# Nanobody mutations at the strand surface of a DUF4926 protein

The binder covered a surface of β-strands and adjoining loops on a DUF4926 domain-containing protein from Bacteroidota. This surface combined isoleucine and tyrosine side chains with polar groups available for hydrogen bonding. All structures and outcomes described here were computed, and no binding measurement supported them.

Target sequence: MSIYSFKELKLKAGDIIYMQNENGEGITGIFEDYNSSQETFRFQNYSNGKNEIIQIEKLQSISRG

Starting nanobody (VHH): QVKLQESGGGLVQPGGSLRLSCASSVPTSNILIMGWYRQAPGKQRELVAGIARSGIPEYADSVKGRFTISRDDAKNTVFLQMNSLTTEDTAVYYCNAVLRVGGEINWYWGQGTQVTVSS

Residues are numbered sequentially along each chain, not by an antibody scheme. In the starting model, target Tyr46 was surrounded by binder Ile33, Tyr37, Leu47, Val98 and Trp107, and formed hydrogen bonds with binder Asn96, the Gly35 backbone and, through its own backbone, Tyr37. Binder Leu32, Ile33 and Ala52 covered target Ile16. The binder's CDR2 loop also reached target Tyr18 and Thr28, while CDR3 reached Ala13, Ile30, Gln44 and Gly49. Each mutant was made from the best design so far and compared with it.

## The CDR1 and CDR2 contacts around target Ile16

The mutant A52L/G102R was predicted to be deleterious. Binder Ala52 had rested against target Ile16, whereas Gly102 in CDR3 had made no steady contact. Leucine added bulk at the interface, and arginine put a charge in place of a flexible loop residue. The mutant could not be placed reliably on the target, so its contacts could not show which change mattered.

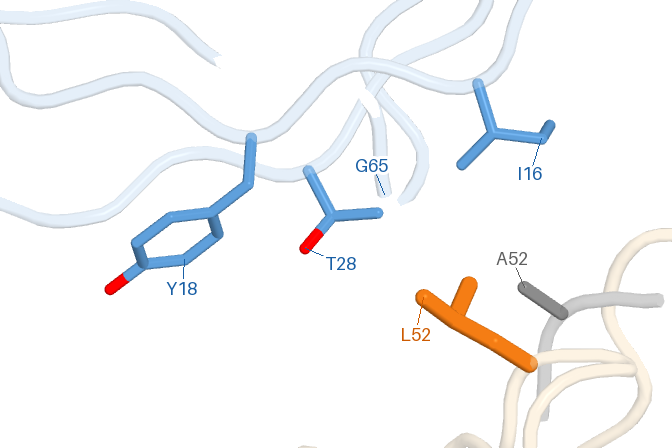
A52L is shown with the old side chain in gray, the new one in orange, and target Ile16, Tyr18, Thr28 and Gly65 in blue. Each close-up shows one of several predicted models, with close polar atoms joined by dashes; only those that persist from model to model count as bonds in the text.

Combining L32Y, I56Y and N96S gave a large predicted loss. Binder Leu32 had lain against target Gly14 and Ile16, Ile56 had met target Tyr18, and Asn96 had hydrogen-bonded to target Tyr46. No dependable pose emerged. The aromatic rings may have been too bulky for sites occupied by aliphatic side chains, and serine may have been too short to keep the hydrogen bond.

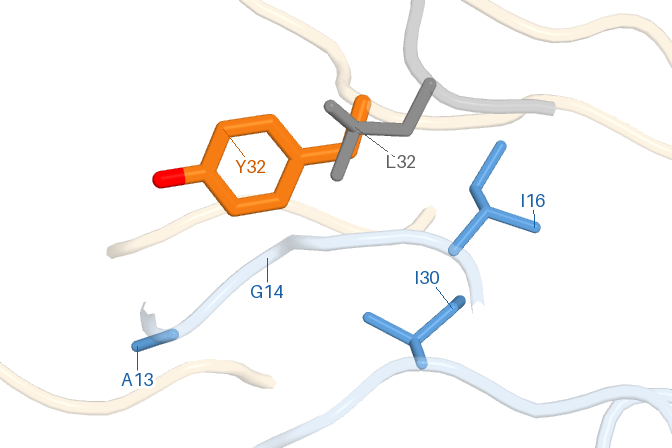
L32Y is shown beside target Ala13, Gly14, Ile16 and Ile30.

## The pocket for target Tyr46

I33W with N96L was far inferior by the score. Binder Ile33 in CDR1 had bridged target Ile16 and Tyr46, while Asn96 at the base of CDR3 had given that tyrosine a polar partner. Tryptophan needs much more room than isoleucine, and a leucine side chain cannot form hydrogen bonds. Either could have disturbed the pocket, although the new arrangement was uncertain.

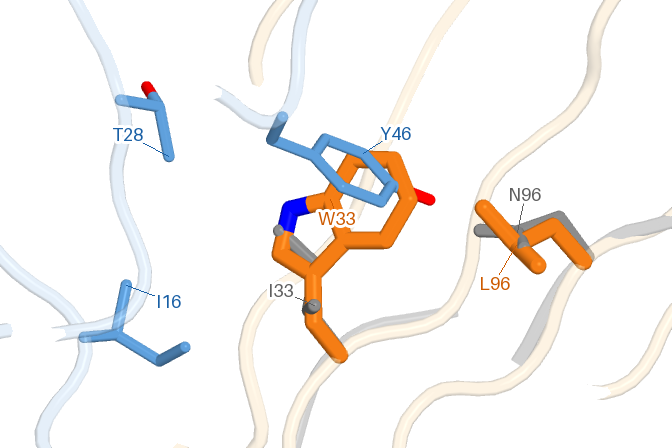
I33W and N96L are laid onto the earlier design's pose, with target Ile16, Thr28 and Tyr46.

A large predicted loss also followed S54Y/N96F. Binder Ser54 in CDR2 had only grazed target Tyr18 and Gly65, whereas Asn96 had bonded directly to target Tyr46. Phenylalanine replaced the amide with a large nonpolar ring, a plausible cause of the loss. Without a reliable model of the complex, a contribution from the new tyrosine could not be excluded.

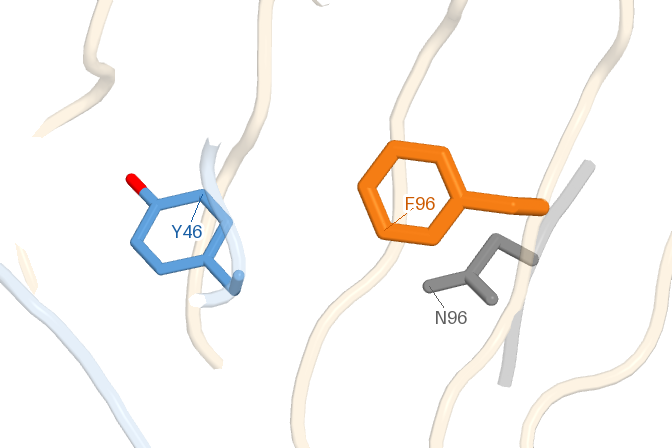
N96F is shown with target Tyr46.

The pair I33L/I105M was predicted to be strongly deleterious. Binder Ile33 had contacted target Ile16 and Tyr46, and Ile105 in CDR3 had contacted target Ile30 and Gln44. Both replacements remained hydrophobic and similar in size, yet the mutant had no well-defined placement. Each removed a β-branch, suggesting that shape mattered at one or both positions.

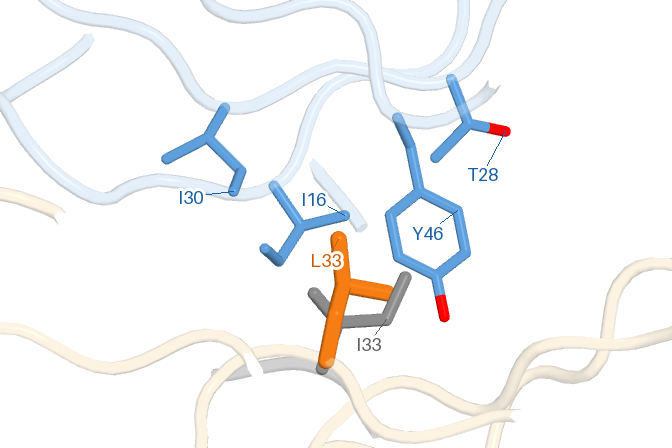
I33L is shown among target Ile16, Thr28, Ile30 and Tyr46.

N96A together with W107Q produced a large predicted loss. Binder Trp107 had lain against target Tyr46 and Gly49 and hydrogen-bonded to Gln44. Glutamine could offer a hydrogen bond but not the broad indole surface, and alanine lacked the amide through which Asn96 had held Tyr46. The pocket probably lost support on two sides, though the pose was unresolved. The starting nanobody remained the best design so far.

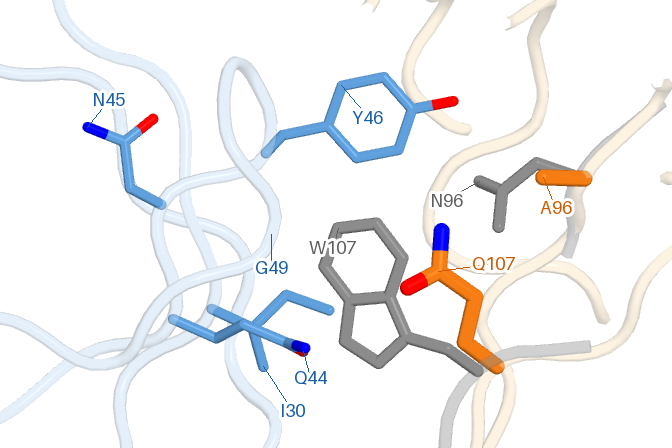
W107Q and N96A are shown with target Ile30, Gln44, Asn45, Tyr46 and Gly49.

## The CDR2 edge and neighboring loops

I56T combined with E58D yielded a predicted gain. Binder Thr56 kept the contact that isoleucine had made with target Tyr18 and added a backbone hydrogen bond to it. Asp58 retained glutamate's hydrogen bond to target Thr28 but gave up the accompanying packing, and binder Leu32 lost its contact with target Ile16. Smaller side chains may have let CDR2 settle more favorably against the strands. Both mutations were carried forward, with their separate effects unknown.

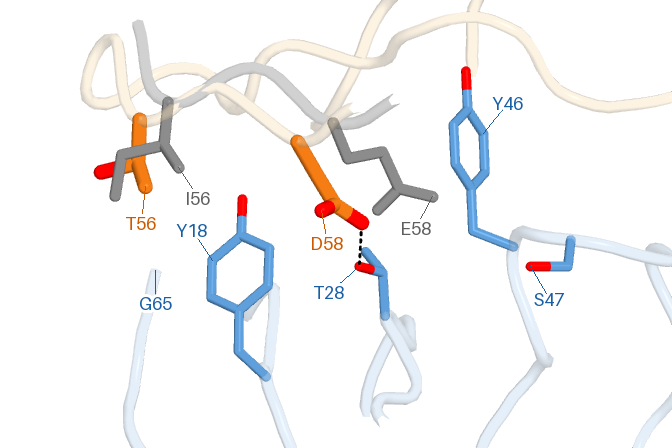
E58D and I56T are shown with target Tyr18, Thr28, Tyr46, Ser47 and Gly65.

The mutant I33T/G35T/I105L was far inferior to this new design by the score. Threonine at binder position 33 brought a hydroxyl to a nonpolar contact with target Ile16 and Tyr46. At position 35, it added a branched side chain where the glycine backbone had bonded to Tyr46, while I105L reshaped the residue facing target Ile30. Polarity or crowding in the pocket could have been responsible, but no trustworthy pose was available to confirm this.

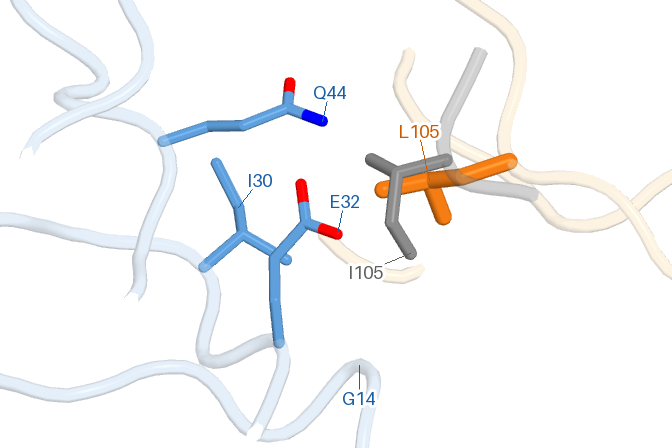
I105L is laid onto the earlier design's pose, with target Gly14, Ile30, Glu32 and Gln44.

M34S and P57R together were predicted to be beneficial. Binder residue 34 in CDR1 only brushed target Tyr46 before and after, and residue 57 in CDR2 made no steady contact in either form. Elsewhere, binder Ile33 gained a contact with target Ile30, and the Thr56 backbone lost its bond to target Tyr18. The contacts did not clearly explain the gain, which may have arisen indirectly through loop conformation. Both mutations were retained.

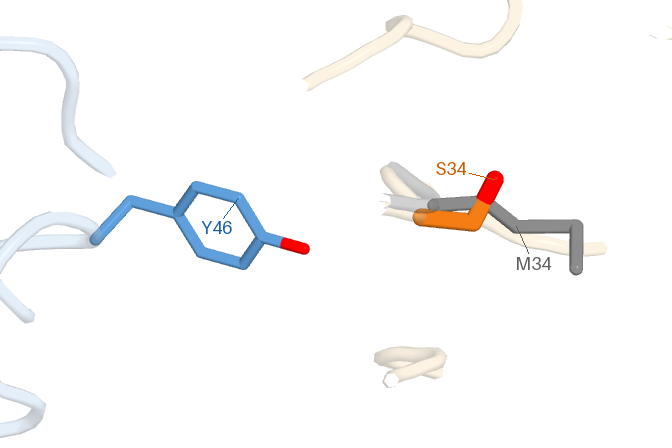
M34S is shown near target Tyr46.

## The patch formed by target Gly14, Ile16 and Ile30

L99Y with I105L resulted in a predicted loss. Binder residue 99 had no steady target contact as leucine or tyrosine, and Leu105 met target Ile30 and Gln44 as isoleucine had. Binder Arg100 even gained packing against target Ala13. The contacts therefore offered no clear reason for the loss, and neither mutation was kept.

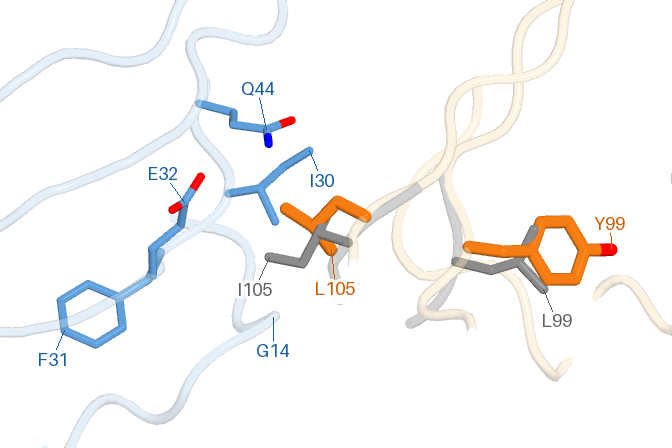
I105L and L99Y are shown with target Gly14, Ile30, Phe31, Glu32 and Gln44.

The combination L32P/I33T/D58P was predicted to be strongly deleterious. Binder Leu32 had touched target Gly14, Ile33 had spanned target Ile16, Ile30 and Tyr46, and Asp58 had bonded to target Thr28. The complex could not be modelled with confidence. Proline restricts the backbone and has no polar side chain, so these mutations may have distorted the loops and removed the Thr28 bond, while threonine reduced the nonpolar surface at position 33.

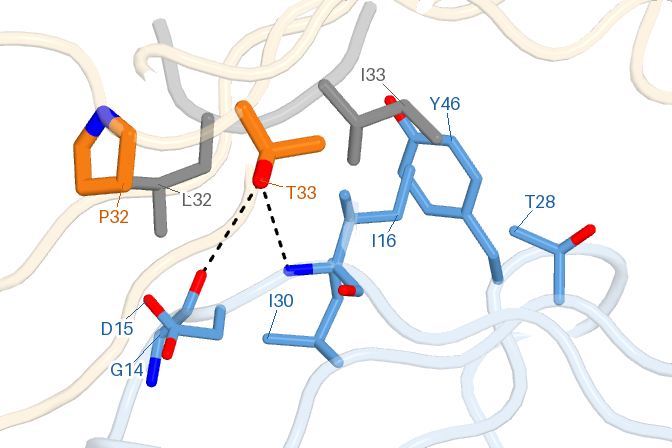
I33T and L32P are shown with target Gly14, Asp15, Ile16, Thr28, Ile30 and Tyr46.

A52L, T56I and V101S gave a mutant that was superior by the score. Binder Ala52 had reached only target Ile16, but Leu52 also reached Thr28 and Gly65. The restored Ile56 stayed against target Tyr18, and residue 101 remained without steady contact. New packing joined binder Leu32 to target Ile16, Ser54 to Gly65, and Asp58 to Tyr18. In exchange, binder Leu32 left target Gly14, Ile33 left Ile30, and Arg100 lost its hydrogen bond to the Ala13 backbone.

Fuller packing along CDR2 was a plausible explanation, although no mutation was isolated. A52L had earlier accompanied a loss alongside G102R, suggesting that the partner mutations or the surrounding sequence made the difference. All three mutations were carried forward.

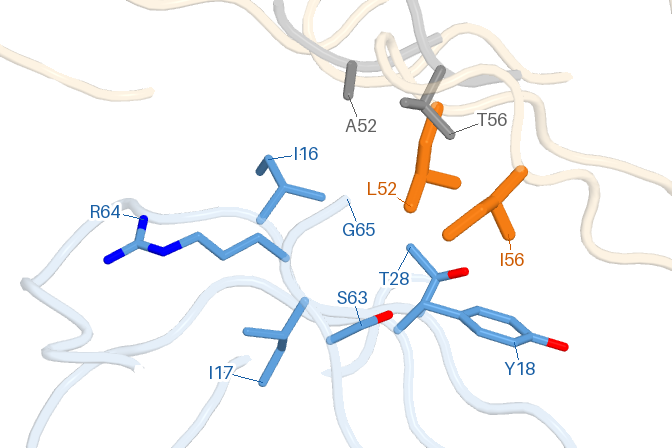
A52L and T56I are shown with target residues including Ile16, Tyr18, Thr28 and Gly65.

## The floor and walls around target Tyr46

G35A paired with R100K brought a large predicted loss. The backbone of binder Gly35 had hydrogen-bonded to target Tyr46, whereas Arg100 by then only skimmed target Ala13, Gly14 and Asp15. Because lysine preserved the charge at that peripheral site, crowding by alanine's methyl group seemed the likelier cause. This remained an inference, as the mutant had no reliable pose.

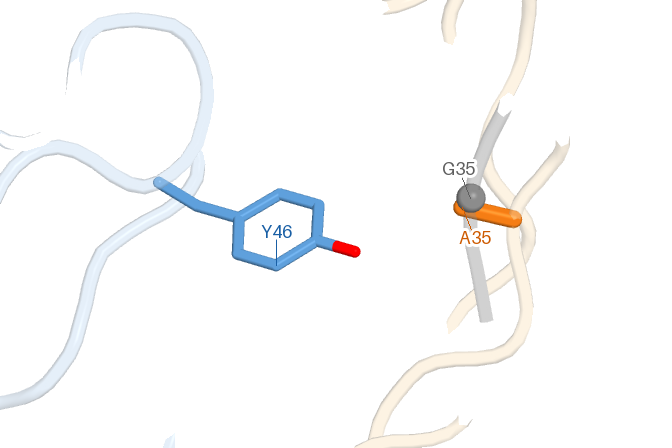
G35A is shown beside target Tyr46.

S54T/N96D was inferior by the score. Binder Thr54 kept serine's contact with target Gly65, and Asp96 kept both the packing and the hydrogen bond that asparagine had made with target Tyr46. Binder Trp107, however, lost its packing against target Gln44. Aspartate resembles asparagine in shape, which may have preserved the pose, but its charge could have been costly to bury in the pocket.

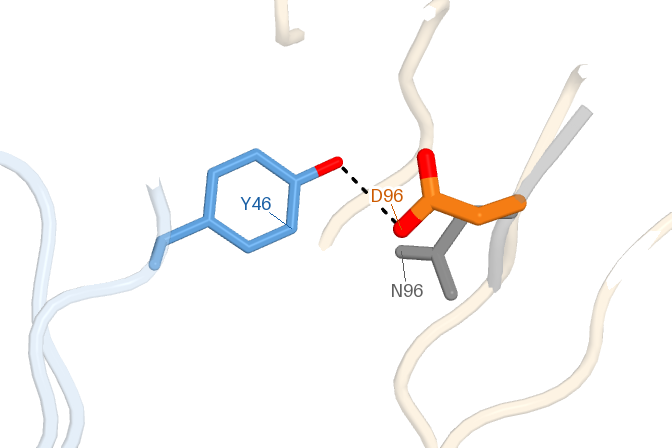
N96D is shown with target Tyr46.

I33M and D58V were jointly predicted to be strongly deleterious. Flexible methionine replaced the branched binder residue between target Ile16 and Tyr46. Valine replaced an aspartate that had lain against target Tyr18 and bonded to Thr28, and its side chain could not supply that bond. Either change might have loosened the interface, whose new geometry was uncertain.

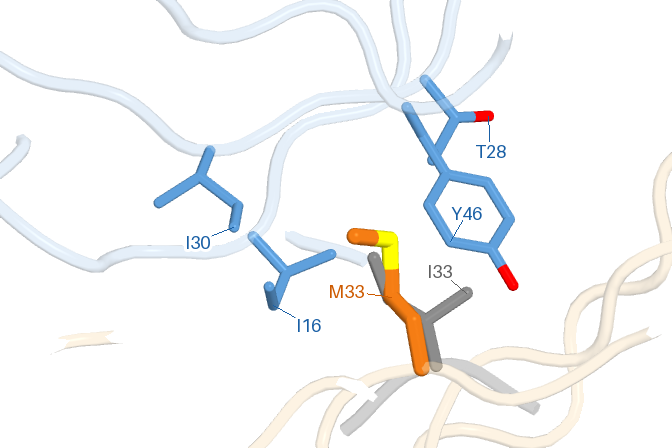
I33M is shown among target Ile16, Thr28, Ile30 and Tyr46.

For I33V/G35S, the predicted loss was large. Valine kept the β-branch of binder Ile33 but had one carbon fewer with which to span target Ile16 and Tyr46. Serine added a side chain where Gly35 had brought the backbone close to Tyr46. No convincing placement was found, leaving both a packing gap and crowding as possible causes.

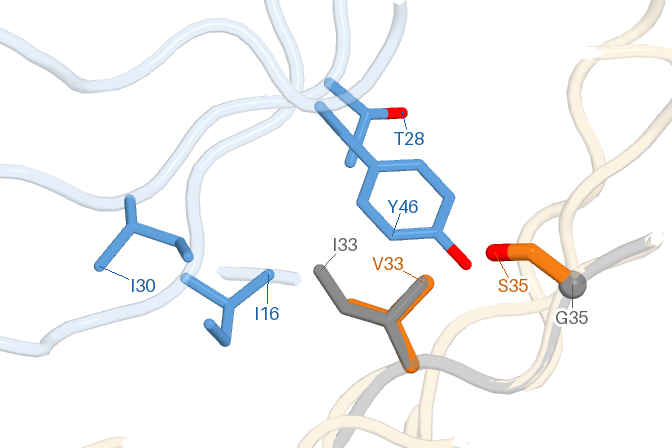
I33V and G35S are laid onto the earlier design's pose, with target Ile16, Thr28, Ile30 and Tyr46.

The mutant G35E/L52W/R100K proved far inferior by the score. Glutamate introduced bulk and charge at the binder's backbone contact with target Tyr46, and tryptophan may have overfilled the space that Leu52 had occupied among target Ile16, Thr28 and Gly65. The lysine substitution, at the fringe near target Ala13, was chemically milder. The model was too uncertain to distinguish these effects.

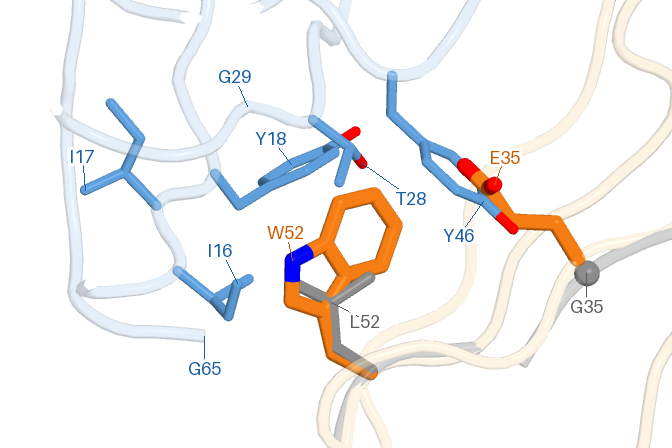
L52W and G35E are laid onto the earlier design's pose, with target residues including Ile16, Tyr18, Thr28, Tyr46 and Gly65.

V98K with R100Q was predicted to be strongly deleterious. Binder Val98 had provided a compact nonpolar wall beside target Tyr46, while Arg100 had made only glancing contact with target Ala13 through Asp15. A long, charged lysine probably suited that wall poorly, although the complex was unresolved and an effect of glutamine could not be ruled out.

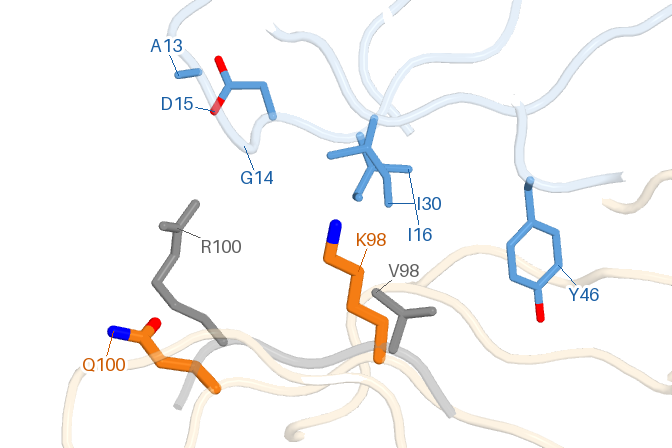
V98K and R100Q are shown with target Ala13, Gly14, Asp15, Ile16, Ile30 and Tyr46.

## The whole interface

The best design overall carried M34S, A52L, P57R, E58D and V101S, with position 56 returned to its original isoleucine. It was far superior to the starting nanobody by the score, and its interface was predicted with confidence.

Final nanobody: QVKLQESGGGLVQPGGSLRLSCASSVPTSNILISGWYRQAPGKQRELVAGILRSGIRDYADSVKGRFTISRDDAKNTVFLQMNSLTTEDTAVYYCNAVLRSGGEINWYWGQGTQVTVSS

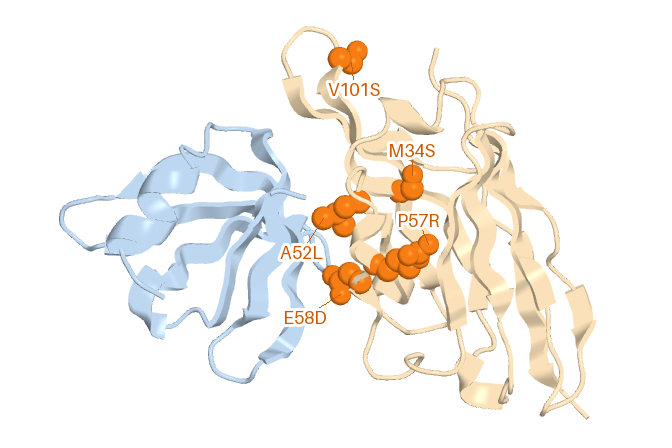
The final complex is shown with the target in pale blue, the binder in pale orange, and side chains that differ from the start as orange spheres.

The predictions favored a closely fitted pocket for target Tyr46. On the binder, this meant glycine at 35, a neutral amide at 96, aliphatic Ile33, Leu47 and Val98, and aromatic Tyr37 and Trp107, with Ile105 covering target Ile30 nearby. Every mutant that altered Ile33, Gly35 or Asn96 was a predicted loss, though each carried other mutations as well. Tyr37 and Leu47 were never varied.

Across target Ile16, Tyr18, Thr28 and Gly65, the favored design offered leucines at binder positions 32 and 52, a small serine at 54, and a short hydrogen-bond acceptor, aspartate, at 58. Position 56 accommodated either isoleucine or threonine. The predictions argued against any side chain at 35, reshaping Ile33, removing the polar amide at 96, placing charge in the Tyr46 pocket, and introducing prolines or large aromatic rings at the CDR1 and CDR2 contacts. They favored keeping the pocket's main contacts intact while adjusting the fit around it.